A flat patch of β-strand bordered by loops is an awkward thing to bind: a helical binder has to cover its exposed hydrophobic side chains while accommodating the backbone groups and charges around them. That is the problem posed here by the molybdopterin synthase sulfur carrier subunit from Verrucomicrobiota.

Target sequence: MTVLYFAQTRRLAGLASETLALSSPVNAEALWNEILARHPALAPLRSVTRLARNGEFTTVDTVFAPGDEIALIPPVSGG

Starting 90-residue minibinder: SLDDILAEAQRALARFQRLFAAVPPDLKRRSRGLLEFLEGSLAENEAAVARQGQLSEAEKRQVWQNIEDFLPIAEYMFQAVKAKYEALQQ

Backbone model:
């Protein structure tokens, strides 16, 4: 699984991308737990950050699999 | 200068407006969530740049930061929309 960090998530993670080694598919909660274990500073952004899976916004029911590309998209406008 | 930097940012936003306007209607329906996000964020950032003459230097830096944060996301999402278009043409 490849994770892409944008905007404030990139600044707080300190990198633009990384690989997560997953052995099985996970839901959004498990994915966020894994990301936050690596980057605790992202915790305040979790509730306002959208996830895109392979170039599509996700839903609450989305399952994330090994090999997926996940983009973290926090708020990016001044409004 | 900061004014020159904002002018470059405004030109980059205008490029994405033109690209968005050129997206075929069928593809807009298929990618509605992505394109609504792009359209809304473009409009907000363009409105912020349009007010630059009323902004302090600190506020101008914030507008520039928001646009610099947005542009890589816009490029990423537009490439995702383009890939769907190419897949439909097979």
């Amino acid at each position: 699984m490849t994770v892409l960090y944008f905007a404030q998530t990139r600044r707080l993670a300190g990198l633009a991308s990384e690989t997560l080694a997953l052995s099985s598919p996970v839901n959004a909660e498990a994915l966020w737990n894994e990301i936050l274990a690596r980057h605790p500073a992202l915790a305040p952004l979790r509730s306002v950050t959208r996830l895109a899976r392979n170039g599509e916004f996700t839903t609450v029911d989305t399952v994330f699999a090994p090999g997926d590309e996940i983009a973290l998209i926090p708020p990016v406008s001044g409004g | 200068s900061l004014d020159d930097i904002l002018a470059e940012a405004q030109r980059a936003l205008a490029r994405f407006q033109r690209l968005f306007a050129a997206v075929p209607p069928d593809l807009k329906r298929r990618s509605r969530g992505l394109l609504e996000f792009l359209e809304g964020s473009l409009a907000e950032n363009e409105a912020a740049v349009a007010r630059q003459g009323q902004l302090s230097e600190a506020e101008k830096r914030q507008v520039w930061q928001n646009i610099e944060d947005f542009l890589p996301i816009a490029e990423y999402m537009f490439q995702a929309v383009k890939a769907k278009y190419e897949a439909l043409q097979q």

All structures and binding changes here come from computation, with nothing measured at the bench. The binder lays its second and third helices across the target's strand residues Leu4, Phe6, Ala71 and Ile73, the loop around Gly55 to Phe57, and the tail around Val76 and Ser77. Every mutation is made in the binder, on the best sequence so far, which I call the parent sequence. Both chains have an Ile73, so watch whose is meant.

## Design 1: position 44

p.Glu44Gln alters a helix 2 residue that lies against target Ser77 and hydrogen-bonds to it. This form is predicted to perform on a par with the parent sequence. Glutamine keeps both interactions, suggesting that the charge is unnecessary, and the parent stays.

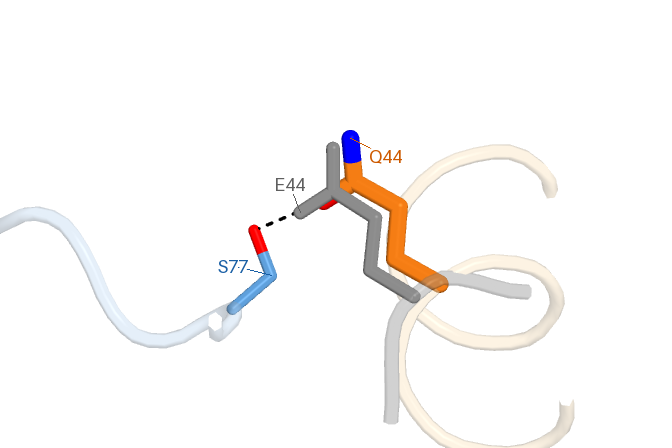
p.Glu44Gln beside target Ser77, with the old side chain gray, the new one orange and target residues blue. Only one of the repeated predictions is pictured each time, with dashes for its possible hydrogen bonds; some don't hold up in repeat predictions, and the text doesn't count them.

## Design 2: positions 69 and 73

p.Asp69Tyr/p.Ile73Trp changes two helix 3 residues. Asp69 touches target Ala7 and Val76 and forms a salt bridge with Arg11, while binder Ile73 sits on target Phe6, Ile73 and Val76. Predicted binding worsens greatly, and the pair is dropped. The complex cannot be modelled reliably, so there are no new contacts to read. Crowding by two large rings or loss of the salt bridge could be responsible.

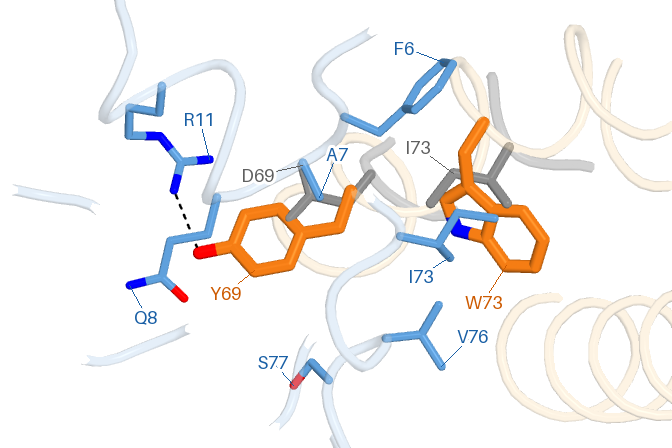
p.Asp69Tyr/p.Ile73Trp with target Phe6, Arg11, Ile73 and Val76.

## Design 3: position 41

p.Ser41His replaces a helix 2 serine that only grazes target Val76. With it, the target is expected to be held more tightly. Histidine rests against Val76 and hydrogen-bonds to target Ser77, although binder Glu44 loses its packing with Ser77 and binder Tyr76 its hydrogen bond to target Glu69. A ring with polar nitrogens probably suits a tail that offers both a hydrophobic side chain and a hydroxyl. This becomes the parent sequence.

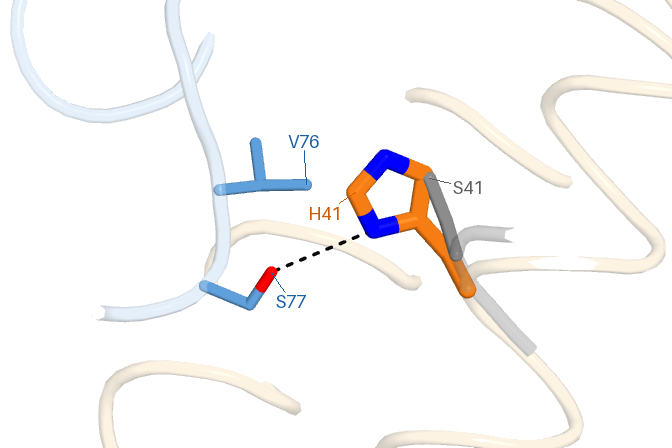
p.Ser41His with target Val76 and Ser77.

## Design 4: position 37

p.Phe37Tyr adds a hydroxyl to the helix 2 ring that covers target Phe57 and Ile73. The mutation is likely neutral for binding. Tyrosine covers the same residues and its hydroxyl finds no target partner, so phenylalanine stays.

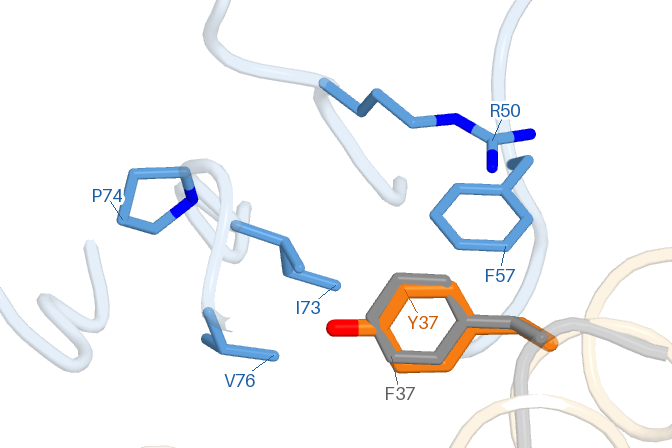
p.Phe37Tyr with target Phe57, Ile73 and Val76.

## Design 5: position 33

p.Gly33Val puts a side chain where helix 2 just brushes target Phe57. In the model, this form does about as well as the parent. Valine only skims target Arg50 and Phe57, while contacts shift from binder Leu34 and Phe37 toward Tyr76 and Met77. It seems to rearrange the packing without net gain, and is not kept.

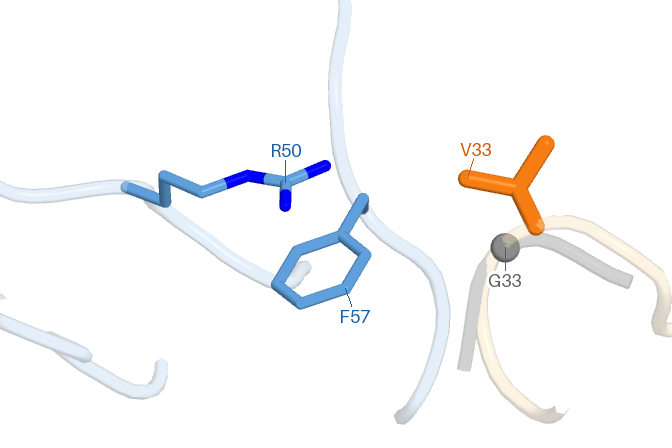
p.Gly33Val with target Arg50 and Phe57.

## Design 6: positions 37 and 75

p.Phe37Trp/p.Glu75Asp enlarges the ring over target Phe57 and Ile73 and shortens a helix 3 residue with no persistent target contact. Computed binding improves. Tryptophan keeps both partners and also reaches target Val76, while Asp75 remains out of contact. The broader ring is the plausible cause, though neither mutation is tested alone. Both enter the parent sequence.

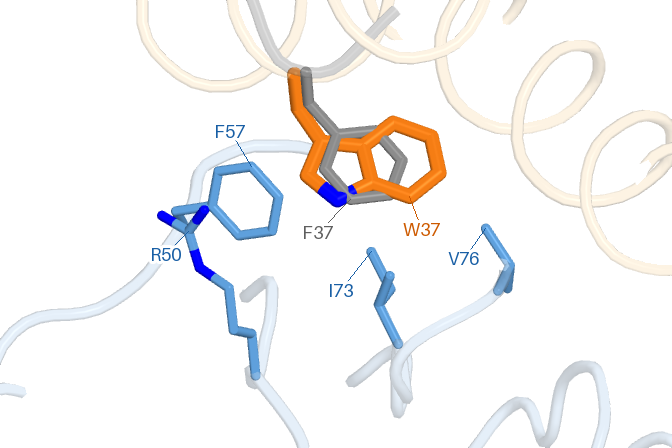
p.Phe37Trp with target Phe57, Ile73 and Val76.

## Design 7: position 73

p.Ile73Thr puts a smaller, polar residue in place of the binder isoleucine that now touches target Phe6 and Ile73. Were it adopted, the predicted hold on the target would be much weaker, so it is left behind. Threonine retains only target Ile73. Some neighbours gain contacts, but binder Pro72 leaves target Phe6 and binder Tyr76 loses its hydrogen bond to the target's Gly55 backbone. I suspect threonine covers this hydrophobic patch poorly.

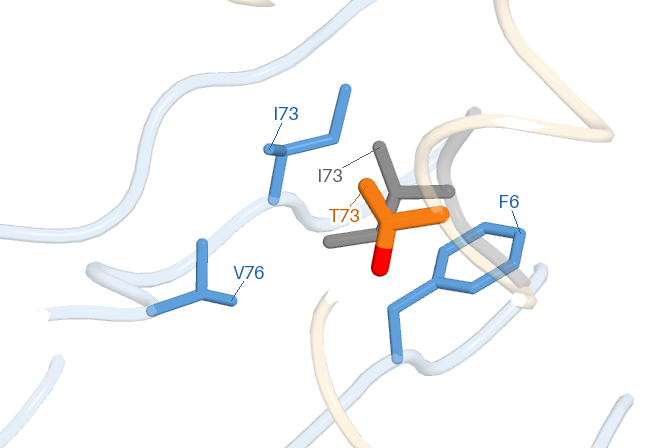
p.Ile73Thr with target Phe6, Ile73 and Val76.

## Design 8: positions 30 and 44

p.Arg30Asn/p.Glu44Pro changes two helix 2 residues: Arg30, with no lasting target contact, and Glu44, hydrogen-bonded to target Ser77. The pair is likely detrimental to binding and is discarded. Asn30 makes no contact, Pro44 touches target Gly78, and binder Asn66 picks up a bond to Ser77. Proline may disturb the helix, but its effect cannot be separated from that of Asn30.

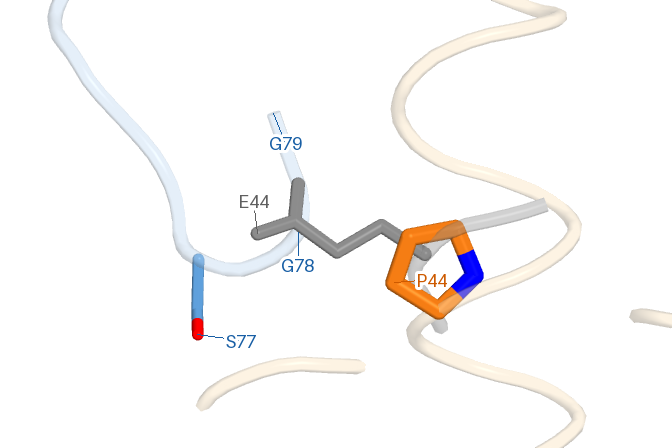
p.Glu44Pro with target Ser77, Gly78 and Gly79.

## Design 9: positions 30 and 73

p.Arg30Met/p.Ile73Glu replaces the same non-contacting arginine and the binder isoleucine over target Phe6 and Ile73. This form is predicted to perform far worse than the parent, which stays. No trustworthy bound arrangement emerges. Burying a carboxylate against hydrophobic residues is costly, making Glu73 the likelier, though unproven, cause.

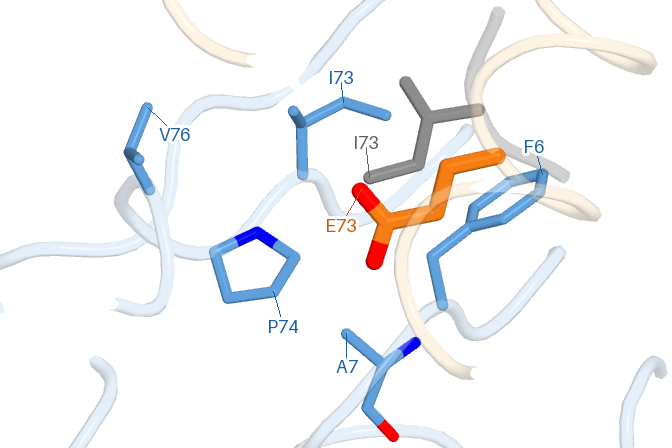
p.Ile73Glu with target Phe6, Ile73 and Val76.

## Design 10: position 44

p.Glu44Asp shortens the side chain that hydrogen-bonds to target Ser77. Modelled binding holds steady. Aspartate makes no sustained target contact, so that bond appears dispensable, perhaps because binder His41 also engages Ser77. The parent is unchanged.

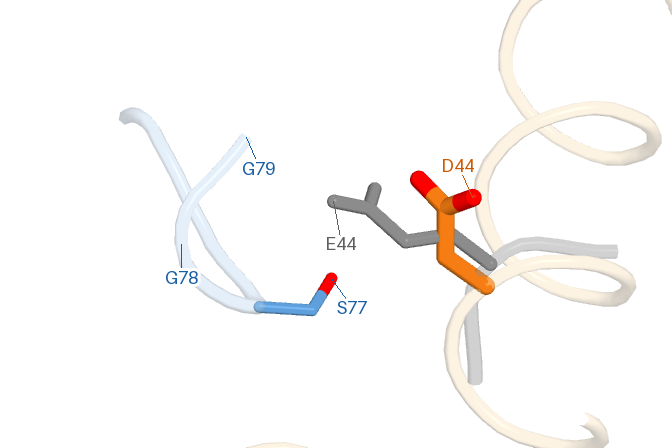
p.Glu44Asp with target Ser77, Gly78 and Gly79.

## Design 11: positions 73 and 84

p.Ile73Val/p.Lys84Ala trims two helix 3 residues. Binder Ile73 covers target Phe6 and Ile73, while Lys84 hydrogen-bonds to the target's Gly55 backbone and lies along Glu56 in a salt bridge. With both mutations, the target is expected to be held more weakly, and neither is kept. Valine retains both partners, whereas Ala84 loses everything. The missing lysine interactions, valine's smaller volume, or both could account for it.

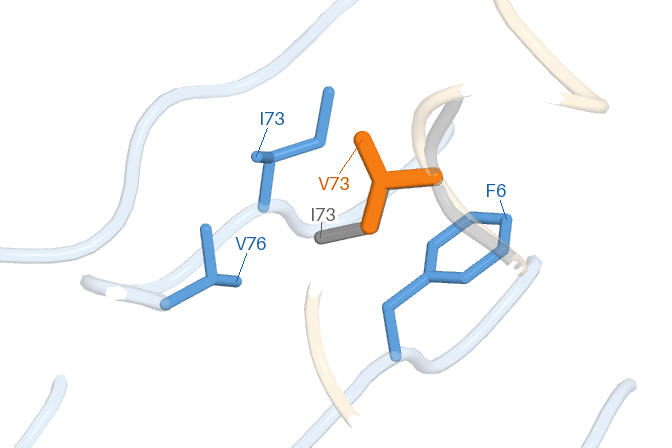
p.Ile73Val with target Phe6, Ile73 and Val76.

## Design 12: position 73

p.Ile73Ala cuts the binder side chain over target Phe6 and Ile73 down to a methyl group. It is likely very detrimental to binding and is not retained. Alanine touches only Phe6, and new contacts from binder Tyr76 and Met77 do not compensate. Since no polar group is introduced, this argues that hydrophobic bulk itself matters here.

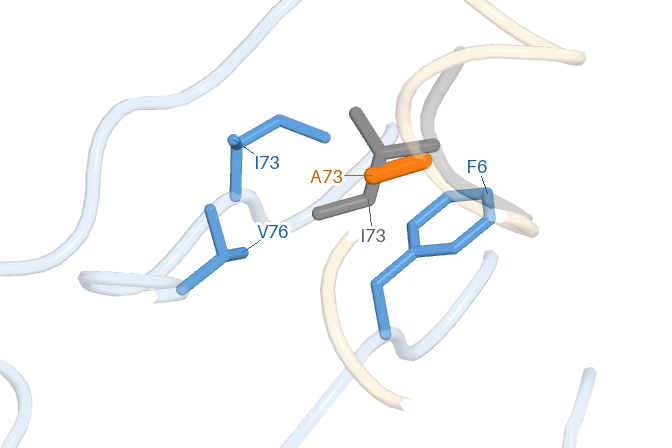
p.Ile73Ala with target Phe6, Ile73 and Val76.

## Design 13: position 80

p.Ala80His enlarges a helix 3 residue resting on target Gly55. Its computed performance matches the parent's. Histidine touches target Asn54 and Gly55 and, along with binder Tyr76, hydrogen-bonds to Glu69, but binder Leu34 loses target Gly55 and Phe57. Gains and losses may cancel, and alanine stays.

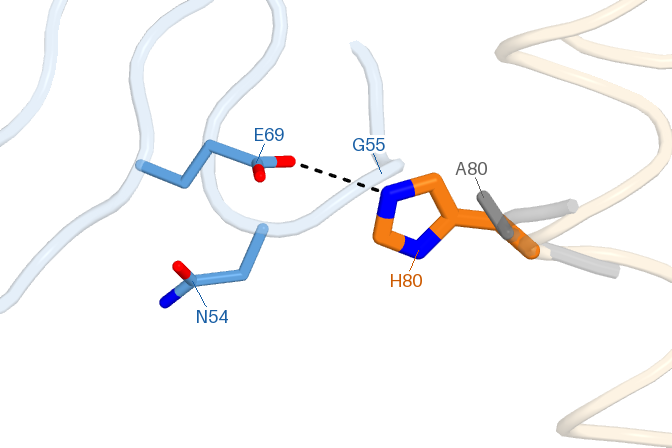
p.Ala80His with target Asn54, Gly55 and Glu69.

## Design 14: position 65

p.Gln65Glu places a negative charge on a helix 3 residue in marginal contact with target Arg11. Predicted binding is essentially unchanged. Glutamate forms no stable contact with the arginine, so a nearby opposite charge is apparently not enough. The parent stands.

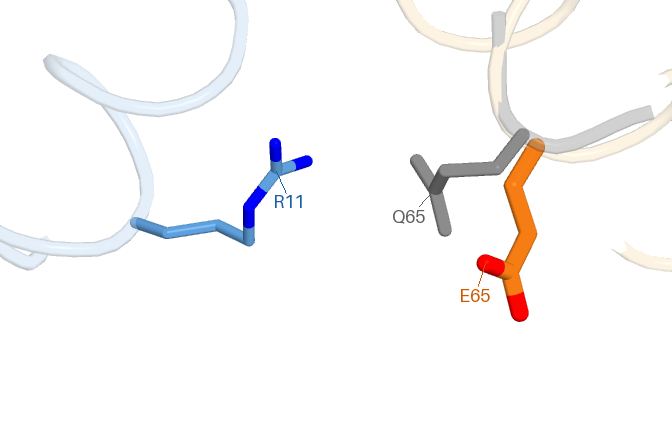
p.Gln65Glu with target Arg11.

## Design 15: positions 44 and 73

p.Glu44Gln/p.Ile73Thr combines two earlier mutations, at the binder's hydrogen bond to target Ser77 and its contact with target Phe6 and Ile73. Should they be adopted, the modelled grip would be weaker, so they are dropped. Gln44 keeps its bond and adds target Gly79, and Thr73 touches target Phe6, Ile73 and Val76. The loss is milder than with threonine alone, but binder Pro72 again leaves Phe6 and binder Tyr76 loses its bond to Gly55. Touching the same residues as isoleucine does not seem to make threonine its equal.

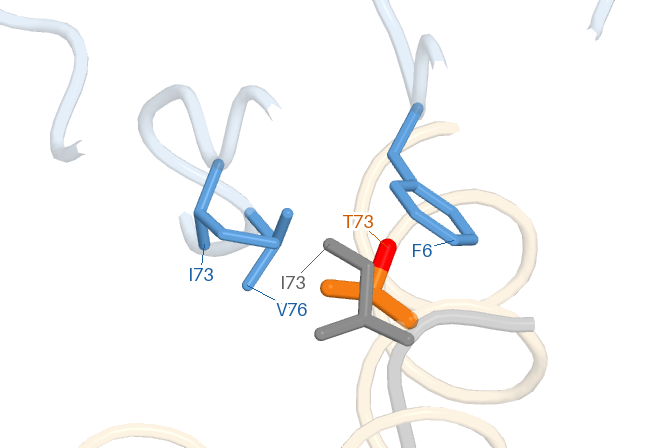
p.Ile73Thr with target Phe6, Ile73 and Val76.

## Design 16: positions 44 and 73

p.Glu44Arg/p.Ile73Gln reverses the charge beside target Ser77 and puts an amide over target Phe6 and Ile73. The combination is likely highly detrimental to binding and is set aside. Arg44 has no regular contact, Gln73 keeps both partners, and binder Trp37 loses target Val76. Because position 44 tolerates losing its contact, I suspect the polar amide on the hydrophobic patch, although arginine is not tested alone.

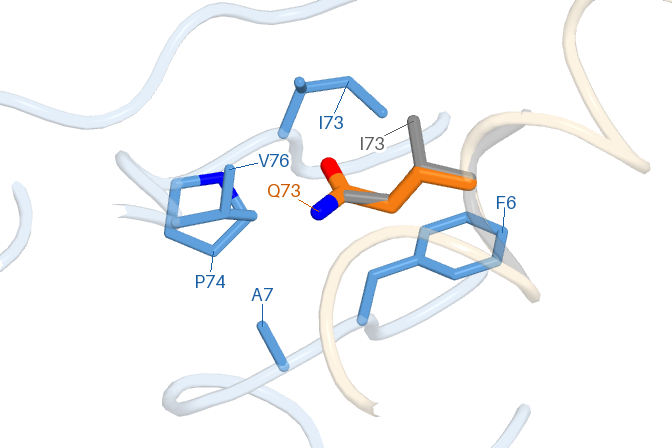
p.Ile73Gln with target Phe6, Ile73 and Val76.

## Design 17: position 80

p.Ala80Glu introduces an acid where the binder meets target Gly55. This form is predicted to be level with the parent. Glutamate still touches Gly55 but approaches the like-charged target Glu69, and binder Tyr76, Met77 and Lys84 each lose an interaction. These contacts do not explain the lack of a penalty. Alanine stays.

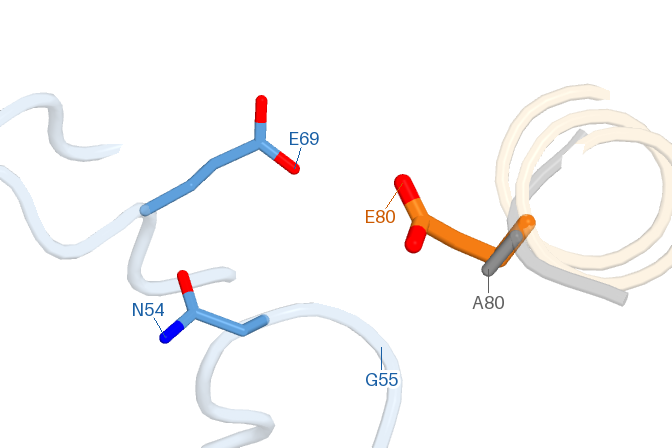
p.Ala80Glu with target Asn54, Gly55 and Glu69.

## Design 18: position 34

p.Leu34Tyr replaces a helix 2 leucine lying against target Gly55 and Phe57. Computed binding improves greatly. Tyrosine spans target Ala52, Gly55, Glu56 and Phe57 and hydrogen-bonds to the backbone of Gly55 and Glu56. Binder Arg30 gains a salt bridge with Glu56 and His41 reaches target Pro75, though binder Tyr76 gives up its bond to Gly55. A ring tipped with a hydroxyl probably suits this loop because it both covers the surface and satisfies exposed backbone. The mutation joins the parent sequence.

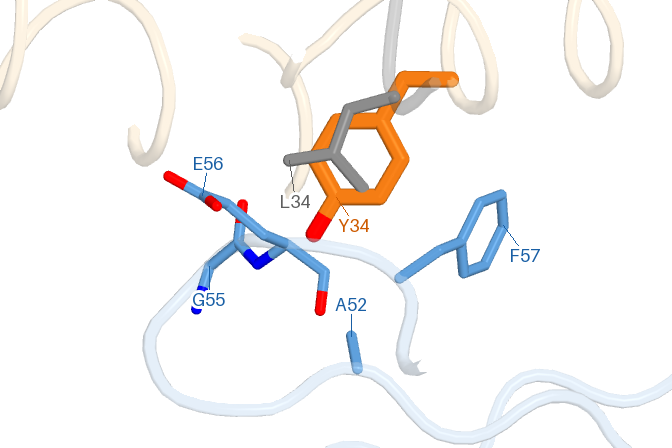
p.Leu34Tyr with target Ala52, Gly55, Glu56 and Phe57.

## Design 19: positions 73 and 77

p.Ile73Leu/p.Met77Asp changes adjacent turns of helix 3, where binder Ile73 covers target Phe6 and Ile73, and Met77 covers target Phe57 and Ile73. With these, the target is expected to be held far more weakly, and the parent stays. Leucine keeps both partners and adds target Val76, whereas aspartate only glances off Gly55, and binder His41, Tyr76 and Lys84 each lose an interaction. Trading methionine's hydrophobic contact for a charge is the likelier cause, but leucine is not cleared.

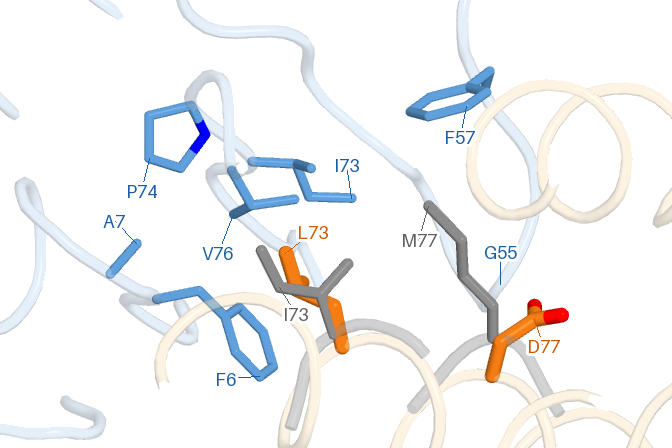
p.Ile73Leu/p.Met77Asp with target Phe6, Gly55, Phe57, Ile73 and Val76.

## What the target wants

The best overall is design 18, carrying p.Leu34Tyr/p.Phe37Trp/p.Ser41His/p.Glu75Asp. It is predicted to bind far better than the start, with a confidently modelled interface.

Final sequence: SLDDILAEAQRALARFQRLFAAVPPDLKRRSRGYLEWLEGHLAENEAAVARQGQLSEAEKRQVWQNIEDFLPIADYMFQAVKAKYEALQQ

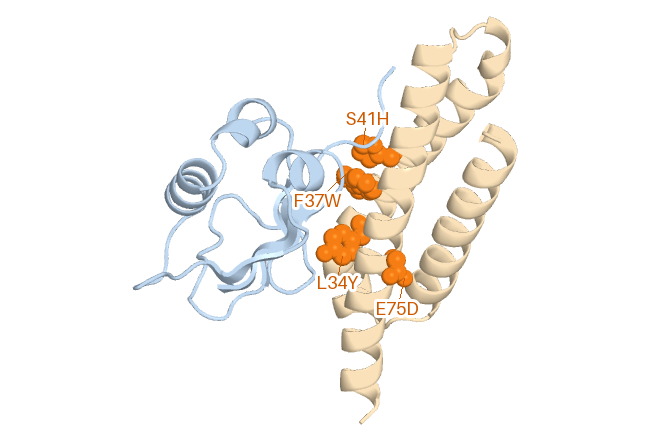
The final complex, with the target pale blue, the binder pale orange and side chains that differ from the start as orange spheres.

The predictions favor a hydrophobic centre on helix 3. Binder Ile73 belongs over target Phe6 and Ile73: every design replacing it fares worse, though only threonine and alanine are tested alone. Beside it, binder Met77 covers target Phe57 and Ile73, and binder Tyr76, never mutated, lies across the strands.

On helix 2, they favor rings that extend coverage: Tyr34 for the target's Gly55 loop and its backbone, His41 for the tail from Pro75 to Ser77, and probably Trp37 to span target Phe57, Ile73 and Val76. The flanking salt bridges, from binder Asp69 to target Arg11 and from binder Arg30 and Lys84 to target Glu56, seem worth keeping, though none is tested in isolation.

Binder positions 33, 44, 65 and 80 tolerate the single mutations tried, without predicted gain. The things to avoid are a small or polar residue at binder position 73 and, on evidence from paired mutations only, charge at 73 or 77, large rings at 69 and 73 together, and proline within helix 2.